Target, a putative pterin-4-alpha-carbinolamine dehydratase from Bacillales: MAERLTDDEIQAALAKVPEWRLEEKTIWRRYRFPSFMEAVGFVNRVAEVAERRNHHPFISLDYKVVTLRLTSWHAGGLTQADFDEAAEFDALYGSAGQA

Starting nanobody (VHH): QVQLVESGGGLVQTGDSLRLSCAASGRTSDILYMGWFRQAPGKERELVAAIDLRIGRKYYADFAKGRFTISRDNAKNMLYLRMSSLKPEDTAVYYCAALAAVYDGPYVSFKEYWGQGTQVTVSS

Predicted starting complex, target first:
Amino acid sequence: MAERLTDDEIQAALAKVPEWRLEEKTIWRRYRFPSFMEAVGFVNRVAEVAERRNHHPFISLDYKVVTLRLTSWHAGGLTQADFDEAAEFDALYGSAGQA
Amino acid sequence: QVQLVESGGGLVQTGDSLRLSCAASGRTSDILYMGWFRQAPGKERELVAAIDLRIGRKYYADFAKGRFTISRDNAKNMLYLRMSSLKPEDTAVYYCAALAAVYDGPYVSFKEYWGQGTQVTVSS
């Protein structure tokens, strides 16, 4: 089982995903899209990553805006897995215009 | 709102088994995770076992693997922890806990809910 990160480790990990925000035992980010269908497409790609990692964010879709929230509540907070997945989601967003 | 009530704690001897129960009530459809945590005197609260209710994935602390089993009865909104091969170091207050989604219009946040705890004492 992945181990809960310390506050210092969380700050270091956040520096690698600067668009994500810390809220207690979770991290979250909003992703904005030019169209509803692009936002839906992003949600589908997020779902594929979540299934492969067996680590599922809370996903909110409000028209052209996707909000993702991650936690390792079972470990008592955040783990490296949360930040690794956040980084993969950011990479999906950075390449969304190519699909 | 979610309410959690534990039962089943008590005084047992090394090697005994014990089953803890947690009844959940209120807005239980919004619960994302449920779990058991414990706290011994002078120590931090620590995970014993948890379930991600969306996918059914179970998590166990290293000390619990092979000895404890978490399970859920969705129809009755009950969470269980079966503890076997109990040791004096398992002595603690055991808490049922849940993480639930809280909706405010289009926004969502998460809130933790905790039971009052049930004492488990394992004598040598």

The site spanned the target's strand residues T26, F58 and R69, helical residues W73 and H74, and loop residues including K25, N54, H56 and P57. In the starting design, binder Y33, F37, A97 and L99 surrounded target W73. CDR3 also covered the strands and formed a salt bridge with target K25. CDR2 lay against target H74, and its R54 and R57 hydrogen-bonded to the target's loop backbone.

Numbering is sequential along each chain and follows no antibody scheme. All structures and binding effects here were computed, and none is an experimental observation. Each candidate was compared with its parent, the best design up to that point.

## Candidate 1: L99Y

With L99Y in CDR3, predicted affinity was higher. Leucine had contacted only target W73, whereas tyrosine kept that contact and also reached target T26 and T71. The longer aromatic side chain probably helped by filling space between the helix and the neighbouring strand. This candidate became the parent.

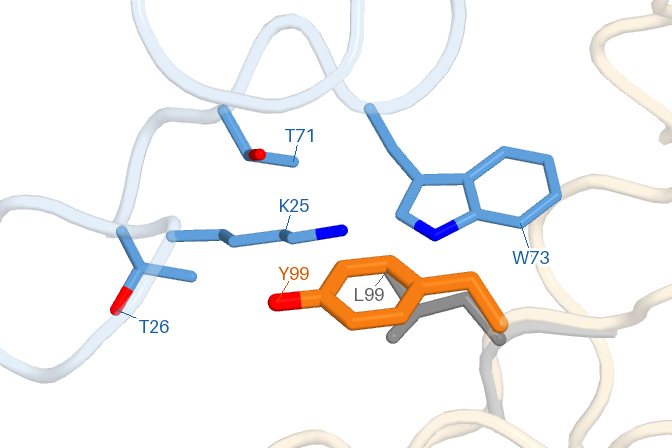
L99Y near target K25, T26, T71 and W73, with the old side chain gray, the new one orange and target residues blue. Here and below, any dashes link polar atoms that lie close in one sampled model; a bond that most other predictions lack is treated as absent in the text.

## Candidate 2: R54L

R54L in CDR2 gave a far poorer predicted binder. Arginine had donated a hydrogen bond to the backbone of target H56, which a leucine side chain cannot do. The candidate could not be placed reliably on the target, so the loss of an anchor was only a likely explanation. R54 stayed.

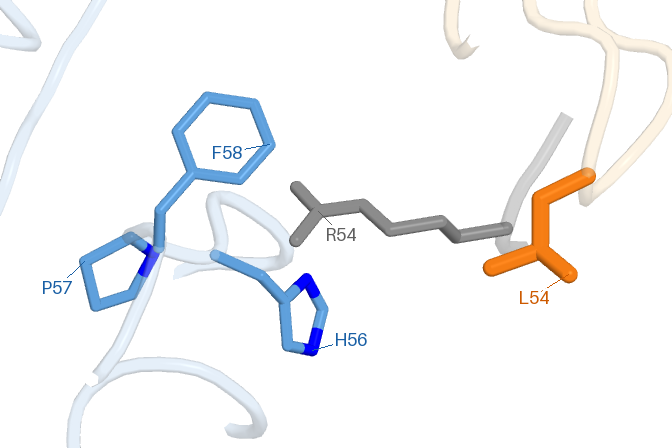
R54L beside target H56, P57 and F58.

## Candidate 3: Y99L, Y107R, F110L

Combining Y99L, Y107R and F110L in CDR3 left predicted affinity about the same. Position 99 fell back to contacting target W73 alone, and R107 put a positive charge near target R30, which tyrosine had only grazed. L110 kept the phenylalanine's contacts with target T26, F58 and R69. Binder L32 and A101 gained packing against target F58, which may have offset the drawbacks. The parent was retained.

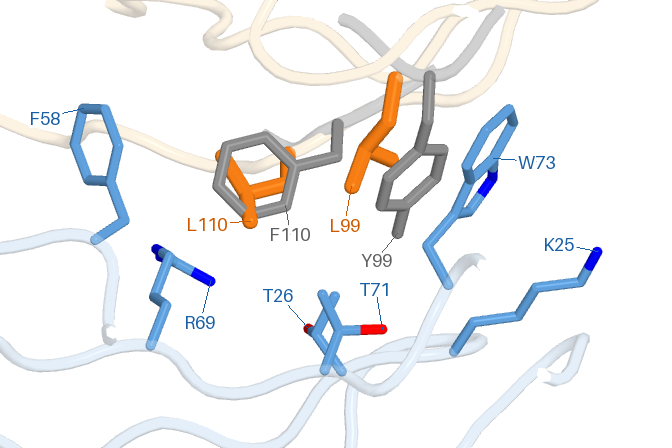
F110L and Y99L among target K25, T26, F58, R69, T71 and W73.

## Candidate 4: Y59W, V108I

The candidate with Y59W in CDR2 and V108I in CDR3 was predicted to bind more tightly. Both positions kept their partners: W59 lay against target H74, while I108 contacted target F58 and R69 and preserved a backbone hydrogen bond to R69. Binder L32 and A101 also came against target F58. Larger hydrophobic side chains may have fitted these surfaces more fully, though neither substitution could be credited alone. Both were carried forward.

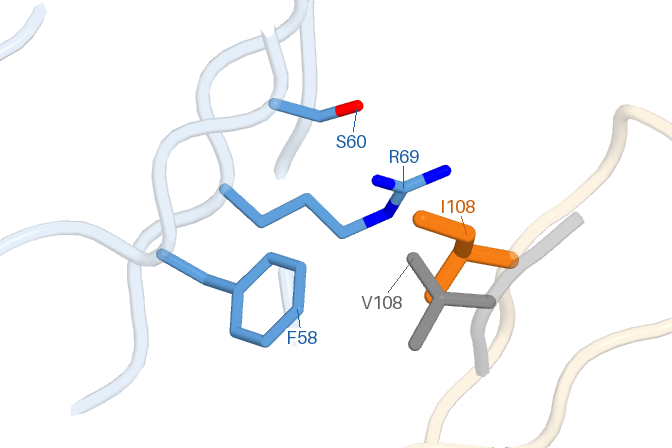
V108I with target F58, S60 and R69.

## Candidate 5: Y99T

After Y99T in CDR3, predicted affinity was much lower. The parent's tyrosine had hydrogen-bonded to target T26 and packed against target T71 and W73. Threonine also has a hydroxyl but was probably too short to span these residues, although no dependable model of the complex emerged to confirm this. Y99 was kept.

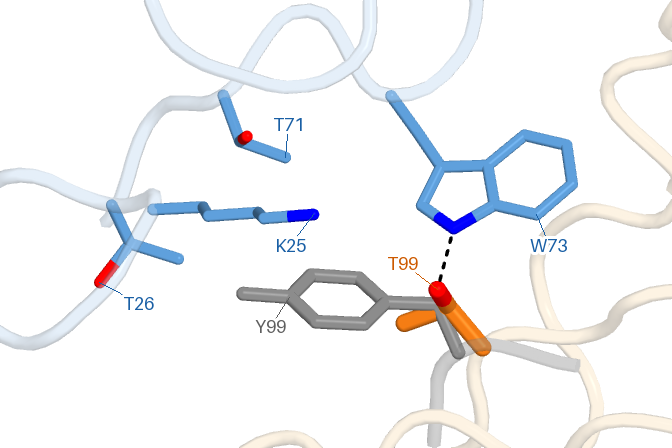
Y99T near target K25, T26, T71 and W73.

## Candidate 6: W59Q

W59Q in CDR2 made the nanobody a much poorer predicted binder. Glutamine still contacted target H74 and added target A75, while binder Y33 and E112 gained packing against target H74 and K25, respectively. However, binder L32 and A101 came away from target F58. A broad aromatic ring at 59 may have held the binder in register in a way that a flexible amide could not. The substitution was dropped.

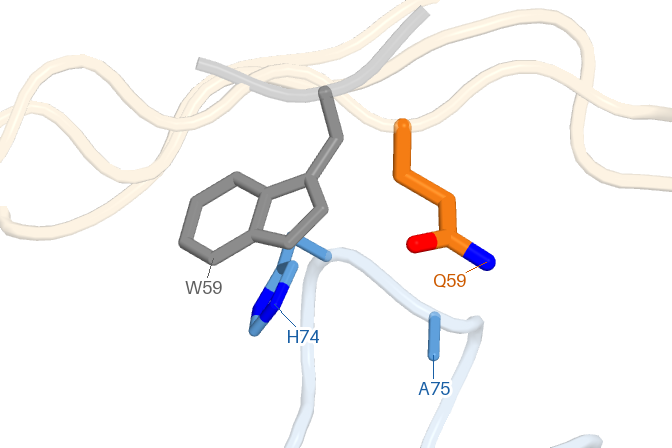
W59Q beside target H74 and A75.

## Candidate 7: Y103L

With Y103L in CDR3, the candidate was predicted to bind more weakly. Tyrosine had only brushed target F58, and leucine made no lasting contact. Elsewhere, binder R54 lost its hydrogen bond to the backbone of target H56, and binder Y99 lost contact with target T71. Y103 may therefore have supported the interface indirectly, perhaps by shaping CDR3, and it remained in the parent.

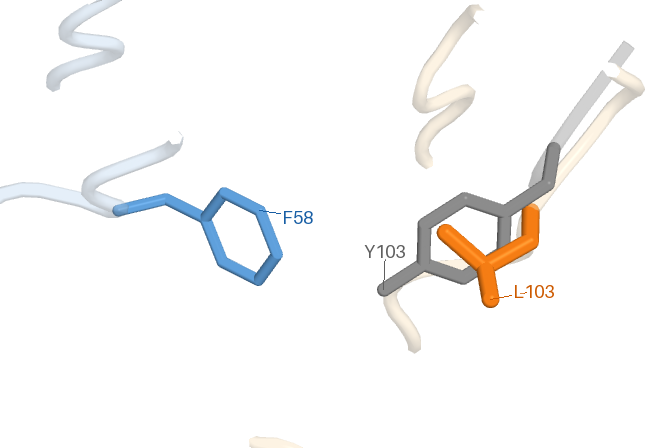
Y103L near target F58.

## Candidate 8: F110L

On its own, F110L in CDR3 made no clear difference to predicted affinity. Phenylalanine had rested on target T26, F58 and R69, whereas leucine only skimmed target E24, T26 and R69. The contacts did not explain why this looser packing cost so little. The parent kept F110.

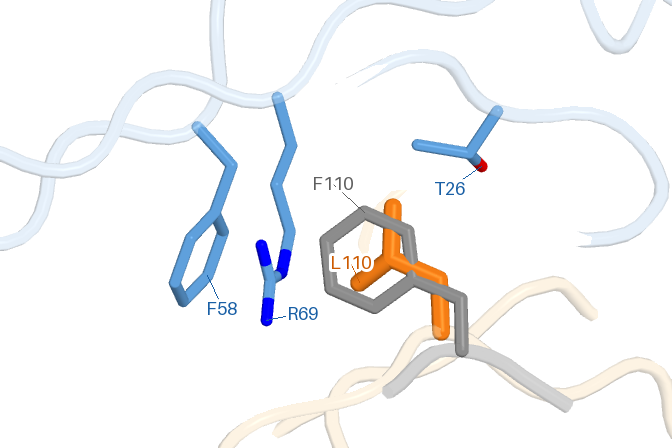
F110L with target T26, F58 and R69.

## Candidate 9: I55T

I55T in CDR2 produced a better predicted binder. Isoleucine had made marginal contact with target N54 and H56, while threonine settled against H56. A smaller, more polar side chain plausibly suited this polar loop better, although no new hydrogen bond was seen from it. T55 passed into the parent.

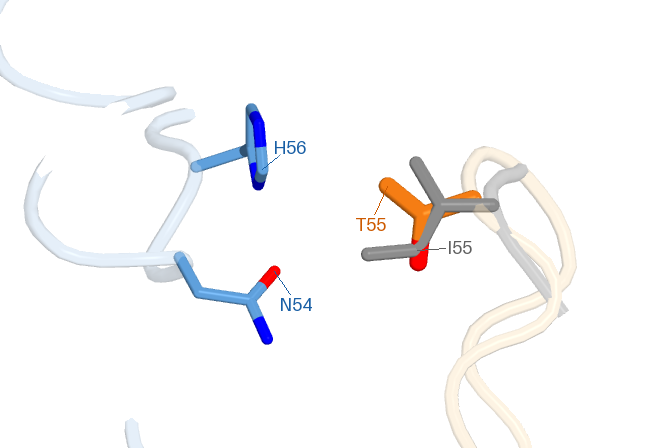
I55T beside target N54 and H56.

## Candidate 10: G35W, W59Q, S109A

With G35W in CDR1, W59Q in CDR2 and S109A in CDR3, predicted affinity was far lower. In the parent, G35 had lightly touched target W73, W59 had covered target H74, and S109 had grazed target E23. The candidate had no reliable binding pose. W59Q had already been very costly alone and may have been enough here. Tryptophan in place of glycine could also have crowded target W73. None of the three was kept.

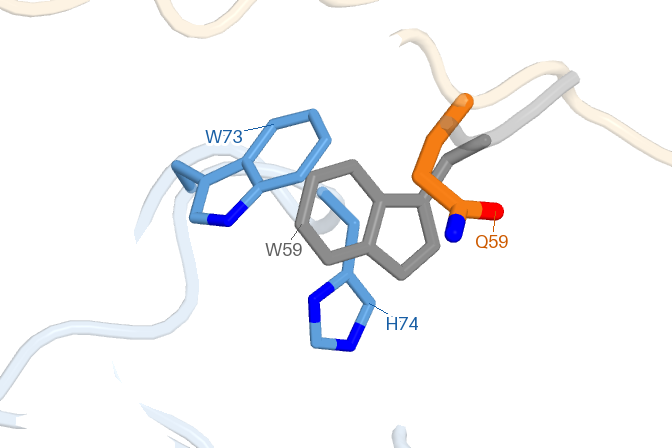
W59Q near target W73 and H74.

## Candidate 11: R54Y, A97G, A101W

R54Y in CDR2, together with A97G and A101W in CDR3, gave a far poorer predicted binder. R54 had hydrogen-bonded to the backbone of target H56 and P57, but tyrosine found no stable partner. Glycine at 97 gave up most of the contact with target W73, although binder E112 gained packing there, and W101 contacted target F58 as alanine had. The lost hydrogen bonds were a plausible cause, in line with R54L, but were not isolated. The parent was unchanged.

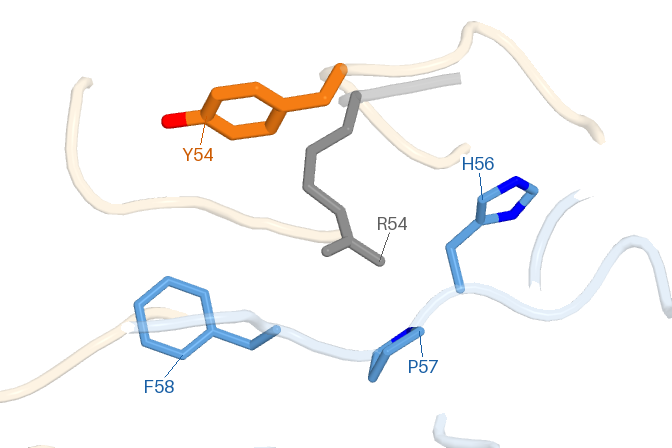
R54Y with target H56, P57 and F58.

## Candidate 12: K58T

The candidate carrying K58T in CDR2 was predicted to bind about as tightly as the parent. Neither lysine nor threonine engaged the target consistently, which probably explained the indifference to charge and size. Binder E112 gained packing against target W73 without evident benefit. The substitution was not adopted.

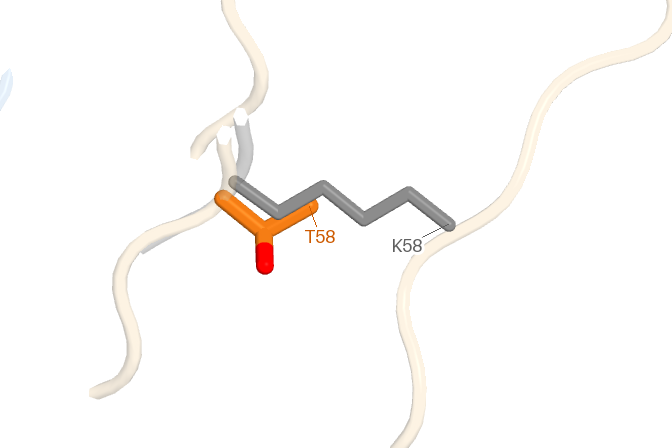
K58T, with no target residue close enough to be drawn.

## Candidate 13: R54A, R57Q

When R54A and R57Q were made in CDR2, predicted affinity was much lower. Alanine could not replace the hydrogen bonds to the backbone of target H56 and P57. Glutamine only brushed target N54, where R57 had both packed and bonded to the backbone. Binder T55 also left target H56, and binder Y33 and Y99 left target T71, suggesting that the loosening spread beyond CDR2. Both arginines were retained.

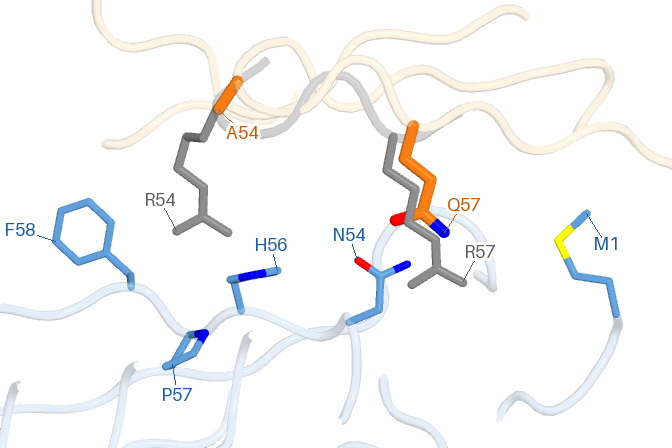
R54A and R57Q near target M1, N54, H56, P57 and F58.

## Candidate 14: Y99D, F110Y

With Y99D and F110Y in CDR3, the nanobody was predicted to bind far more weakly. Y99 had linked target T26, T71 and W73, and F110 had covered target T26, F58 and R69. The new pose was too uncertain to assign contacts. A short, charged aspartate seemed ill suited to replace the ring at 99, echoing Y99T, though F110Y could have contributed. Neither went forward.

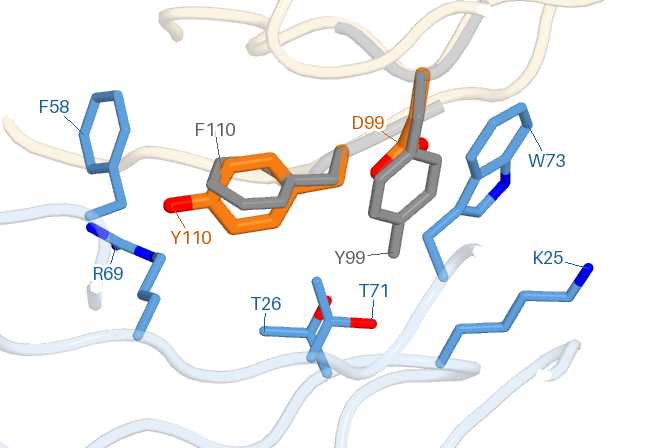
F110Y and Y99D laid onto the parent's pose, with target K25, T26, F58, R69, T71 and W73.

## Candidate 15: Y107R, S109Y, E112D

The CDR3 substitutions Y107R, S109Y and E112D yielded a better predicted binder. Y107 had lacked a steady partner, whereas arginine formed a salt bridge with target E23. Y109 grazed that glutamate much as serine had. D112 preserved the salt bridge with target K25 and the hydrogen bond to target W73, and binder A50 gained contact with that tryptophan.

The new charge pair was an attractive explanation, but Y107R was not tested alone, and in candidate 3 the same arginine had sat near target R30 instead. All three substitutions entered the parent.

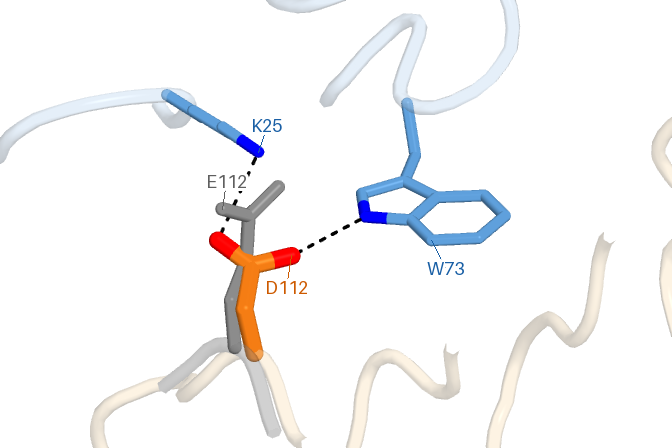
E112D beside target K25 and W73.

## Candidate 16: R54N, R57Y, I108Q

With R54N and R57Y in CDR2 and I108Q in CDR3, predicted affinity was far lower. Binder position 54 lost its hold on target H56 and P57, and Y57 lay against target N54 without arginine's hydrogen bond. Q108 only skimmed target R69, giving up the backbone hydrogen bond and the packing against target F58 and R69. Binder Y33, A50 and T55 also lost contacts, although Y99 reached target F58. Both the loop and strand patches appeared weakened, and the candidate was set aside.

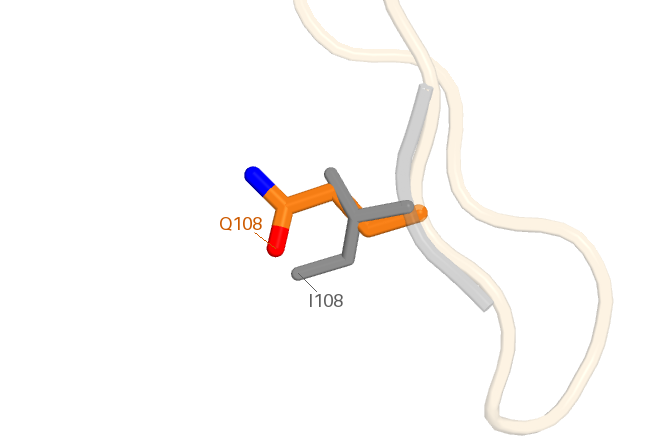
I108Q with the parent laid onto the new pose and no target residue close enough to be drawn.

## Candidate 17: R54V, R57S

The CDR2 pair R54V and R57S resulted in a much poorer predicted binder. Valine made no persistent contact and serine scarcely reached target N54, so the arginines' hydrogen bonds to the backbone of target N54, H56 and P57 disappeared. Binder L32, T55 and Y99 lost packing against target F58, H56 and K25, respectively. The short side chains probably lacked the reach to secure the loop. The parent stood.

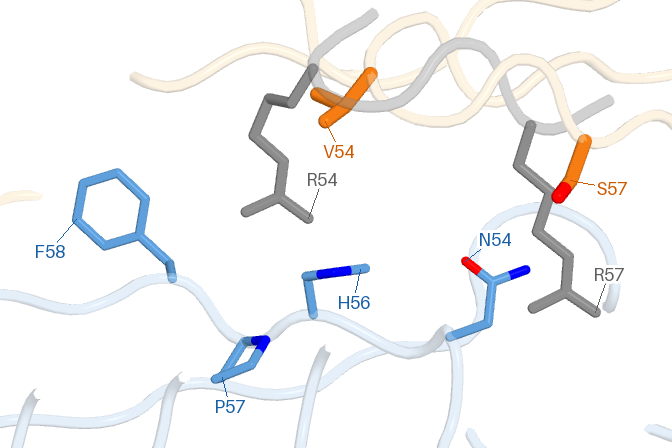
R54V and R57S with target N54, H56, P57 and F58.

## Candidate 18: L53W

L53W in CDR2 left predicted affinity essentially unchanged. Neither side chain made sustained contact with the target, so the extra aromatic surface apparently had nothing there to pack against. L53 was kept.

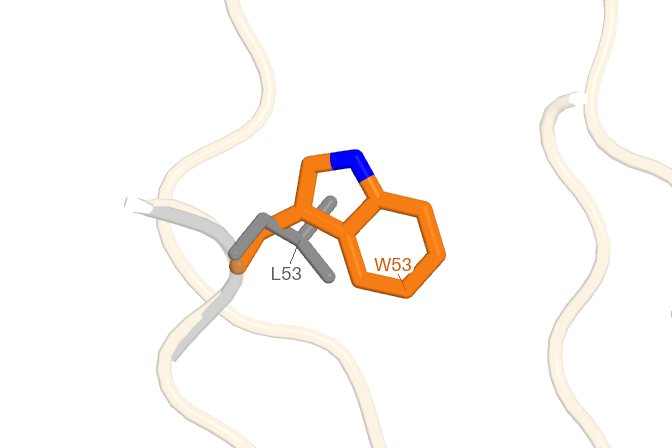
L53W, with no target residue near enough to be shown.

## The final design

Candidate 15 was the best design overall: QVQLVESGGGLVQTGDSLRLSCAASGRTSDILYMGWFRQAPGKERELVAAIDLRTGRKWYADFAKGRFTISRDNAKNMLYLRMSSLKPEDTAVYYCAAYAAVYDGPRIYFKDYWGQGTQVTVSS

It carried I55T, Y59W, L99Y, Y107R, V108I, S109Y and E112D. Its predicted affinity was far higher than that of the starting nanobody, and its interface was modelled with confidence.

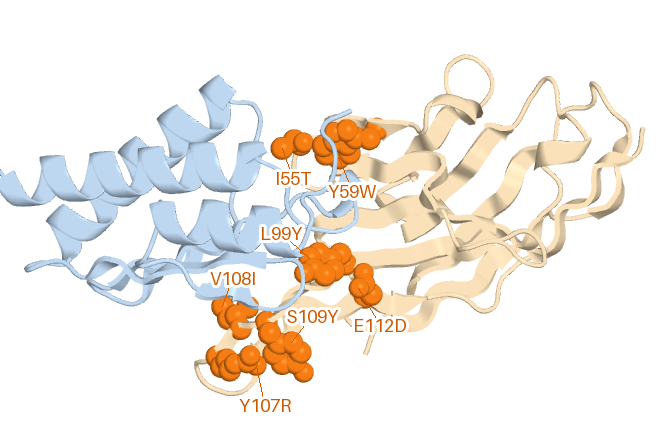
The final complex, with the target pale blue, the binder pale orange and side chains that differ from the start as orange spheres.

## What this target wanted from a binder

The predictions favored aromatic packing around target W73 and H74. Tyrosine was the best residue tried at binder position 99, where it reached from target W73 to T26 and T71, while binder Y33, F37, A50 and A97 also lined the tryptophan. Position 59 suited an aromatic ring against target H74, though tryptophan's advantage over tyrosine was never separated from V108I.

At the target's N54 to P57 loop, the predictions favored long hydrogen-bond donors. Every candidate that replaced binder R54 was a far poorer predicted binder. R57 bonded to the same loop but was only ever changed along with R54. Nearby, threonine was preferred to isoleucine at 55.

Over target F58 and R69, the best models placed hydrophobic side chains at binder 108 and 110, with leucine tolerated at 110. They also matched target K25 with an acidic residue at 112 and target E23 with arginine at 107, although neither charge pair was tested in isolation.

The predictions argued against removing binder R54, placing short polar or charged residues at 99, putting glutamine at 59, or trading Y103 for leucine despite its minimal contact. The substitutions at binder 53 and 58, which did not engage the target, offered no predicted gain.